The chemical problem at this site was one of mixed character. The target was the flagellar protein FlgN from Desulfosarcina, a member of a family of export chaperones for flagellar filament-junction proteins, and the surface chosen on it was mostly helical. Greasy side chains ran along it, broken up by arginines, lysines and a few acids, so a binder had to bury hydrophobic surface while still answering the charges at the edges.

Target sequence: MNATIDELILILNEETECYREMKAVLQDEAQAIPLSNRQGIDRARLQKEKVVARIQNLERKRESSVRQLAITLGIDASMVKVSDLAAYFPAPYDRKLRICADGLRSLIEEVRLKNGANRKLLQYYMKWVNNALNLLTDIFDEQPVYRKPGIRLENNGYRSNSGRIIRGSI

The starting binder was a small protein of 76 residues with four helices.

Starting design: MTIEQLRAKFYEVLDMYIDAMNTNASNYTKIEIVIRTKELLAQIKQAIRENPEEWKEFAKEQGVDFDEFVAKLEAL

Predicted starting complex, target first:
């Protein structure tokens, strides 16, 4: 029991460090977009992919660990959260688990907000691109009256895969 | 760069933009389009500085007010 709870705490701490790394990558991404730094953007993209893969692996480990503990404790494993488990353990494990879970939840929310902010920043720049291309269309295109249907914002697609972030349950 | 070279580059960026919007391209593809658009605008601004009379005549041929175009270009 203690070795299993220690393993869950270790997973939570590792996941927390990965989300801190993700936050730093998203800050680098946010700075690289307006500066038009291809090398910086490529570096941030590659780092983001690595951190996402590690977070996904740690989230699977956390879910498995929580399920195993819930089964051992006789709790419905399908609905249990880490914070629910804390009540079944004596001090200091109950407090350790609550602190780790609360900290991780807060950090996941920070990352979700930052990723959303970066998506809005990119949407702003794509709108700026549209405006710039419309202006250049006026001077470069031989048939200016007809040719703008392909630049409309209505053609921006229904959903974007580029804005996805790791979803975690804690 | 010549006007024709810049026009060709404009069509390249325009094609990339249209394709990216129609296919809901990745964030990386969209960021590349932003970069290329900034580069194109900078090259056009430089070309105008180097030969403003050529660009005034080109704008006239295209039915575009040169001063208005430059003001809008600078406002981007």

Helix 1 of the binder lay along the target's L133, L136 and F140, and helix 2 crossed between R38 and W128. Helices 3 and 4 covered I139 and L135. Structures and outcomes alike were computed by a structure prediction model, and none was tested at the bench. Each candidate was built on the incumbent, the best design so far, and replaced it only if it was predicted to be better.

The first candidate carried E39L (helix 2), V64N (a loop) and L76I (the C-terminal end). The way I see it, this set was a predicted non-event for binding, and the incumbent stayed. E39 had formed a salt bridge with the target's R38, which L39 could not. N64 kept its contact with I139 and added a hydrogen bond to the backbone of D138, while I76 gave up N131 but reached W128 and L135. The gains and losses may simply have offset one another.

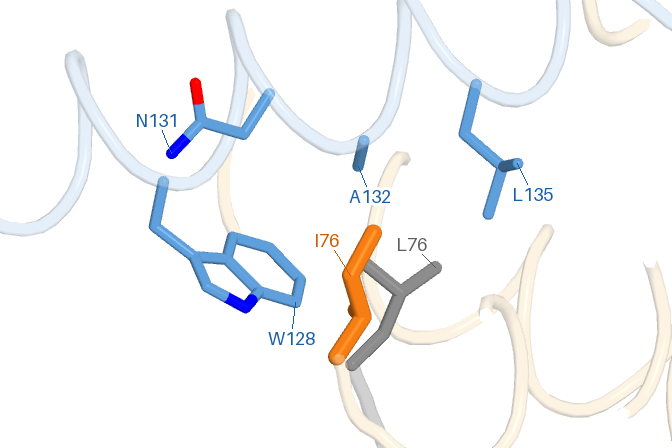
L76I, with the target's W128, N131, A132 and L135; old side chain gray, new one orange, target residues blue. Each close-up shows one of several predicted models, with close polar atoms joined by dashes; a bond that most other predictions lack is treated as absent in the text.

The next candidate combined R7M on helix 1 with E32G and T37L on helix 2. Edited this way, the binder was expected to bind the target far less strongly, and the mutations were dropped. In the incumbent, R7 paired with the target's E142 and E32 with its R38, while T37 sat against W128 and V129. The model could no longer place the mutated binder with any confidence. Glycine, which has no side chain and tends to loosen a helix, may have contributed, but the three changes were not separated.

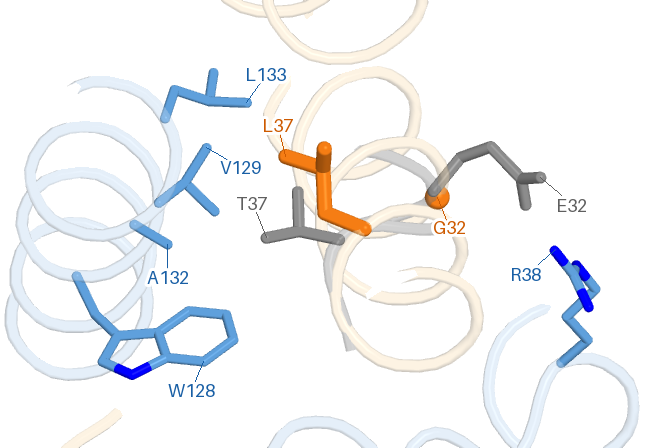
T37L and E32G laid onto the earlier design's pose, with the target's R38, W128, V129, A132 and L133.

I3S, on helix 1, was then joined by E32N and L40W on helix 2. Flagging this set: probably indistinguishable from the incumbent, by prediction, so the incumbent stayed. Residue 3 only grazed the target's F140 before and after. N32 replaced the salt bridge to R38 with a hydrogen bond, and W40 extended L40's contact with L136 to L133 and F140. The larger aromatic ring probably explains that wider reach, though it brought no predicted gain overall.

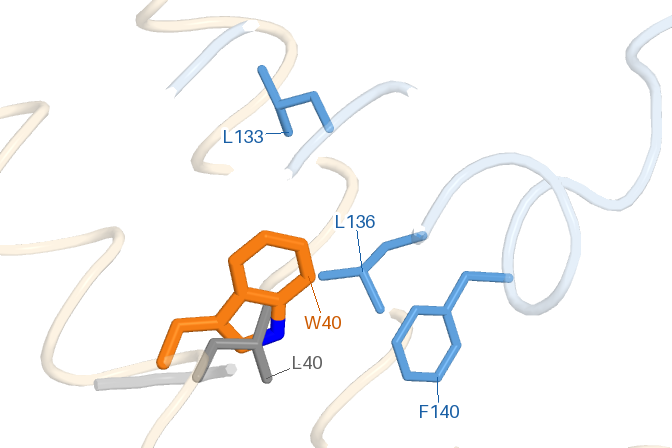
L40W, with the target's L133, L136 and F140.

E32R on helix 2 and K72Y on helix 4 came next. As I see it, the pair was a predicted non-event for binding and was not kept. R32 exchanged the salt bridge with the target's R38 for one with D42, but also lay near R45, a like charge. Y72 held on to L135 and added P149. The new attraction and the new repulsion at position 32 may have roughly cancelled.

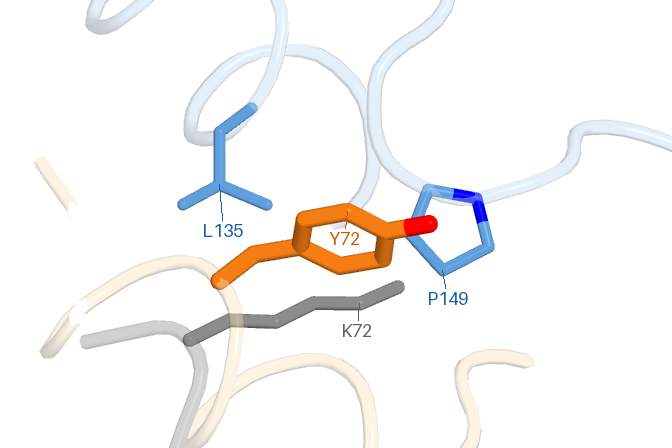
K72Y, with the target's L135 and P149.

Another candidate paired N22S on helix 1 with E39D on helix 2. With these changes the binder was predicted to bind the target just as strongly, leaving the incumbent in place. Residue 22 had no steady contact with the target in either form. D39 kept the salt bridge to R38, presumably because aspartate carries the same negative charge as glutamate on a shorter side chain.

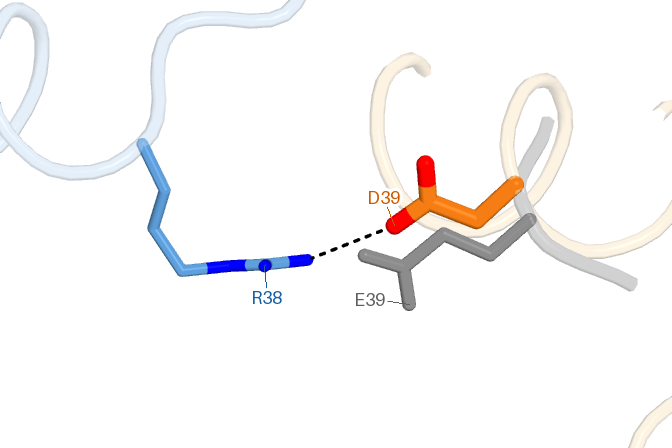
E39D, with the target's R38.

N22Y on helix 1, N24R in the loop after it and K30F on helix 2 were tried together. Flagging them: probably indistinguishable from the incumbent in the model, which was retained. Neither Y22 nor R24 found a steady partner. F30 touched the target's L122 and M126, just as K30 had, while L14 lost L133 and Y17 lost its packing against M126 and N130. Phenylalanine suits a greasy patch, but the lysine's carbon chain may already have served there.

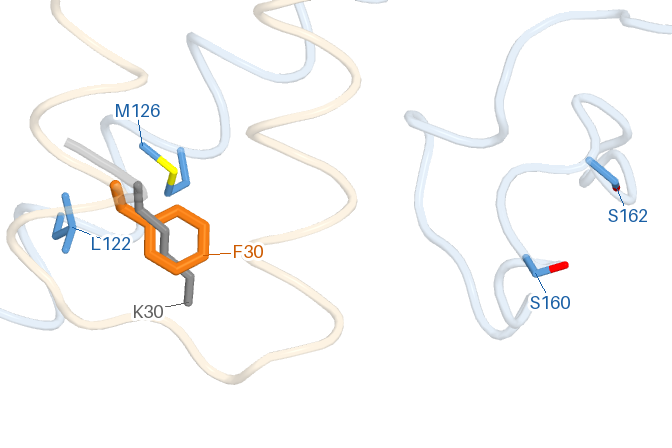
K30F, with the target's L122, M126, S160 and S162.

The following candidate held I18M on helix 1 and Y28K on helix 2. To my eye this was a non-event for predicted binding, and neither mutation was carried forward. Residue 18 made no steady contact in either form. Y28 had rested on the target's I41 and R45; K28 left both and formed a salt bridge with D42, while E39 lost its own with R38. One charge pair in effect replaced another, which may be why little changed.

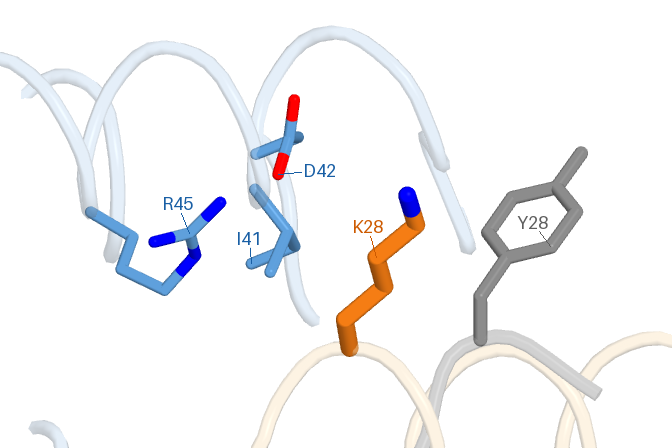
Y28K, with the target's I41, D42 and R45.

R7Q on helix 1 was combined with K30L on helix 2. So edited, the binder was expected to bind the target just as strongly, and the incumbent stood. Q7 lost the salt bridge to the target's E142 but kept the hydrogen bond to the backbone of F140. L30 met L122 and M126 as K30 had. Glutamine is still polar, which probably helped to preserve part of R7's role.

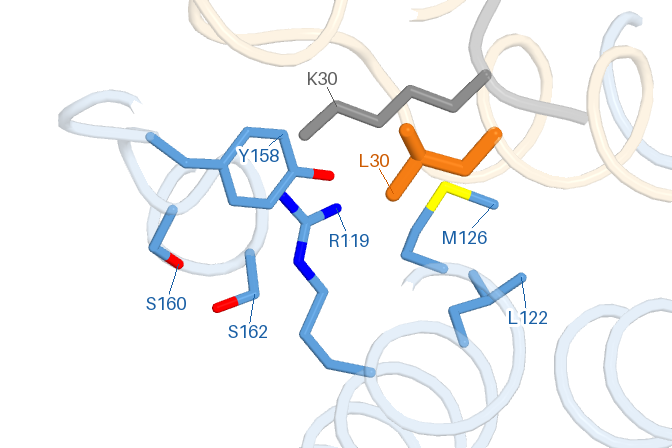
K30L, with the target's R119, L122, M126, Y158, S160 and S162.

F10L and M21Q, both on helix 1, were joined by I35F on helix 2. Flagging the trio: probably tighter than the incumbent, a plain predicted improvement, and all three were carried forward. L10 kept the target's L136, T137 and F140 but let go of L133, which V13 now reached. Q21 had little left of M21's contact with M126. F35 kept S36, R38 and I41 and added I33 and N37. The larger aromatic side chain may have helped by covering more surface, although the trio was never split.

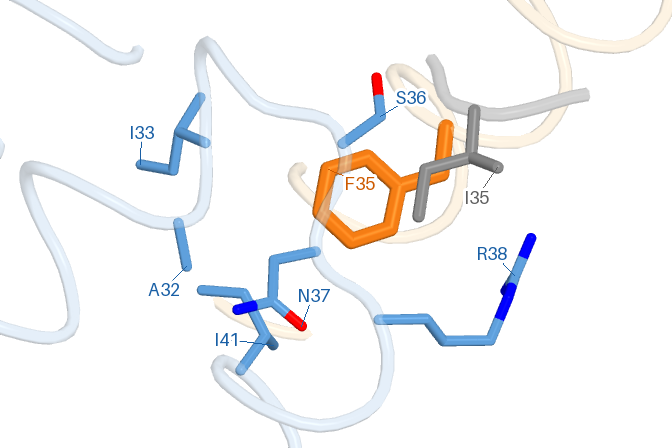
I35F, with the target's A32, I33, S36, N37, R38 and I41.

On this new incumbent, L14I on helix 1, Y28F on helix 2 and K72R on helix 4 were introduced. My reading is that they were a predicted non-event for binding, so they were set aside. The binder shifted in its modelled pose. F28 lost a hydrogen bond to the target's E29, as expected without the hydroxyl, and moved from I41, R45 and K48 to R38 and D42. R72 kept L135 and gained a salt bridge with D138, while I14 kept L133 but lost L153.

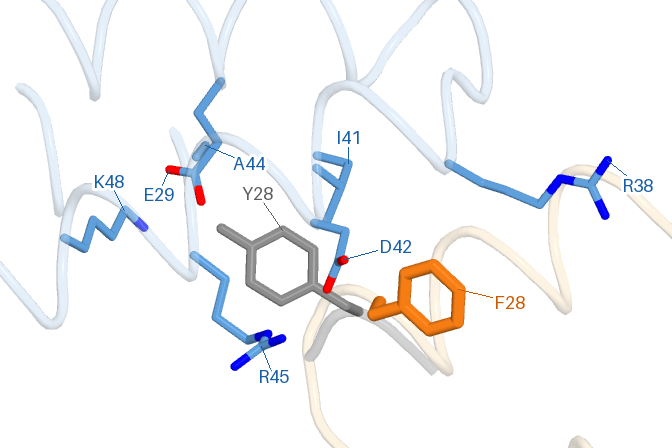
Y28F, with the target's E29, R38, I41, D42, A44, R45 and K48.

D15N on helix 1 was grouped with V34M and K38W on helix 2. Changed in this way, the binder was predicted to bind the target less strongly, and the incumbent was kept. Residue 15 had no steady contact in either form. M34 exchanged the target's V129 for I33. K38 had made hydrogen bonds to S36 and to the backbone of I33 and P34; W38 rested on S36 and W128 without them. The loss of those polar contacts may have mattered, though V34M clouds the reading.

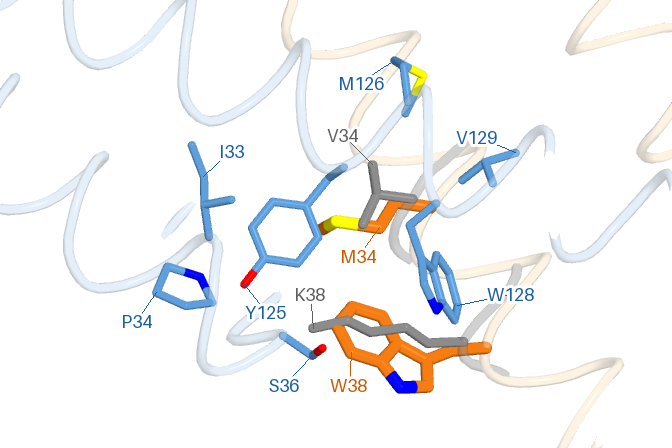
K38W and V34M, with the target's I33, P34, S36, Y125, M126, W128 and V129.

A further candidate had D15R on helix 1 with F35Y and K38W on helix 2. Flagging it: probably looser than the incumbent in the model, and it was rejected. R15 met nothing steadily. Y35 kept the target's S36 and R38 but lost I33, N37 and I41, while W38 kept only W128. The missing lysine hydrogen bonds again offer a plausible reason, not an isolated one.

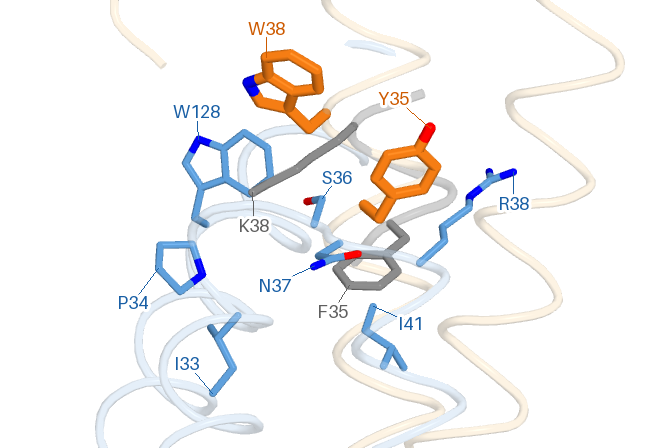
F35Y and K38W, with the target's I33, P34, S36, N37, R38, I41 and W128.

L6F on helix 1 was tested with I31L and F35Y on helix 2. I would call this a predicted loss for binding, and the incumbent was unchanged. F6 still met the target's F140, and L31 still met I33, I41 and L122. Y35 again covered only S36 and R38, and L76 lost L135. The contacts do not show which mutation was responsible.

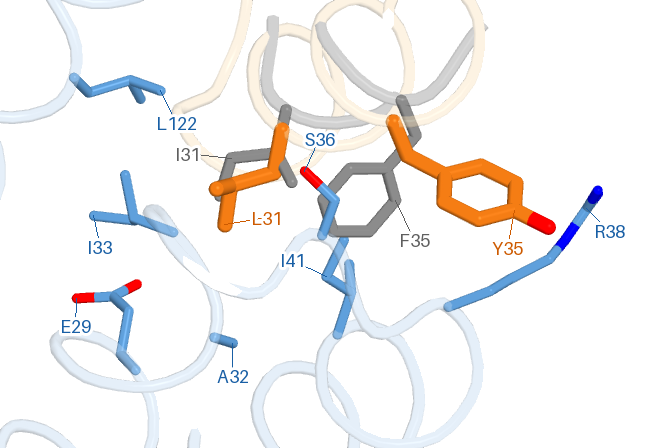
F35Y and I31L, with the target's E29, A32, I33, S36, R38, I41 and L122.

N27D, at the start of helix 2, was paired with F69W on helix 4. Edited by both, the binder was expected to bind the target more strongly, by a plain margin, and both were carried forward. D27 kept N27's contact with the target's L122 and added a salt bridge with R119. W69 kept L135, L136 and I139 and added a hydrogen bond to the backbone of L135. Both residues gained a polar contact without losing a greasy one, which may explain the result, but their shares are unknown.

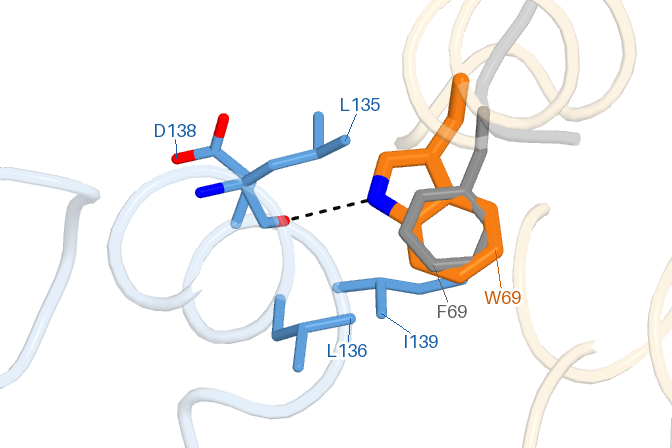
F69W, with the target's L135, L136, D138 and I139.

Y28D and T37D, both on helix 2, followed. Flagging the pair: probably looser than the incumbent, by prediction, and it was discarded. D28 formed a salt bridge with the target's R45 but lost I41 and the hydrogen bonds to E29 and K48. D37 still lay against W128 and V129, where a negative charge probably sits poorly on a greasy surface.

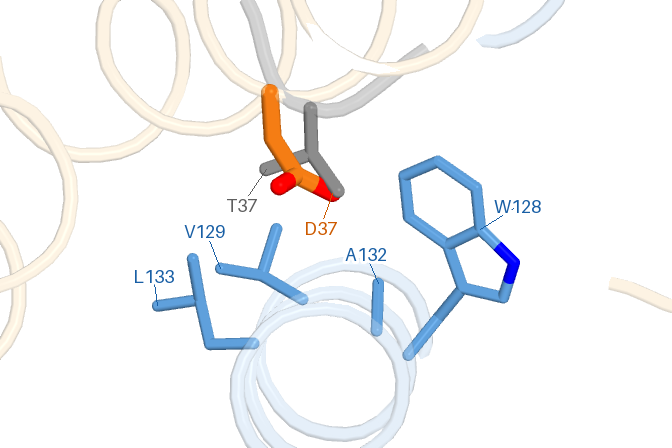
T37D, with the target's W128, V129, A132 and L133.

F35H and I44Q, also on helix 2, made up another candidate. In my view it was a non-event for predicted binding, and the incumbent remained. H35 kept only the target's R38 of F35's five contacts, and Q44 kept L136 but lost F140. The contacts do not explain why so much loss cost so little.

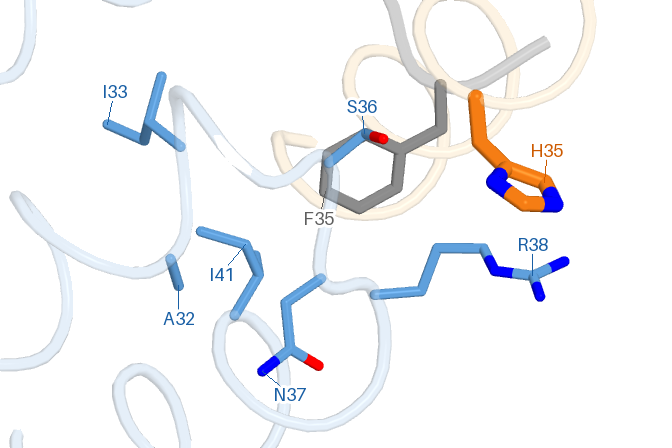
F35H, with the target's A32, I33, S36, N37, R38 and I41.

That was the last candidate. The best design was therefore the start plus F10L, M21Q, I35F, N27D and F69W, predicted to bind far better than the starting binder through a confidently modelled interface.

Final design: MTIEQLRAKLYEVLDMYIDAQNTNASDYTKIEIVFRTKELLAQIKQAIRENPEEWKEFAKEQGVDFDEWVAKLEAL

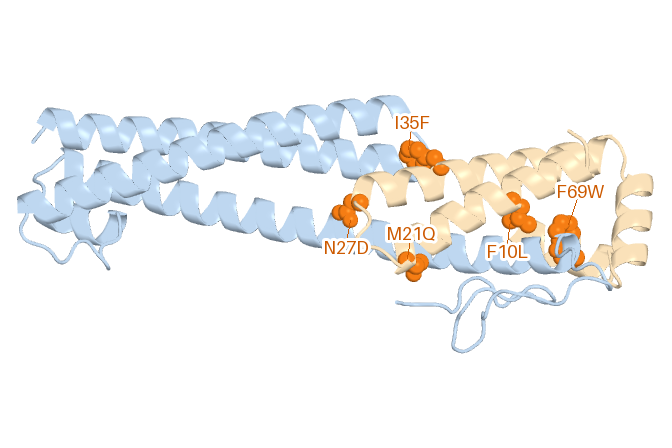
The whole final complex, target pale blue and binder pale orange, with the side chains that differ from the start as orange spheres.

What this target wants, as far as the predictions go, is a greasy core with polar contacts around it. The binder's L10, L14, L40, L41, I44 and F58 supply the core against the target's L133, L136, I139 and F140, with some latitude: L14I, L40W and I44Q each sat in sets that cost nothing. W69 is favored against L135, L136 and I139, and Y17 adds both packing and a hydrogen bond at N130, though it was never varied.

Around the core, the predictions favor an acid at 27 facing R119 and a lysine at 38, since K38W appeared in two weaker sets. Phenylalanine at 35 arrived with a gain and tyrosine appeared in two losses, yet histidine was tolerated, so that preference is tentative. Positions 30, 39 and 72 accepted varied side chains, as did 32, apart from glycine in the set that failed badly. At 28, lysine and phenylalanine were tolerated, while aspartate came with a loss. The things to avoid, with the doubt that grouped mutations leave, are glycine within helix 2, a negative charge against W128 and V129, and trading K38's hydrogen bonds for bulk.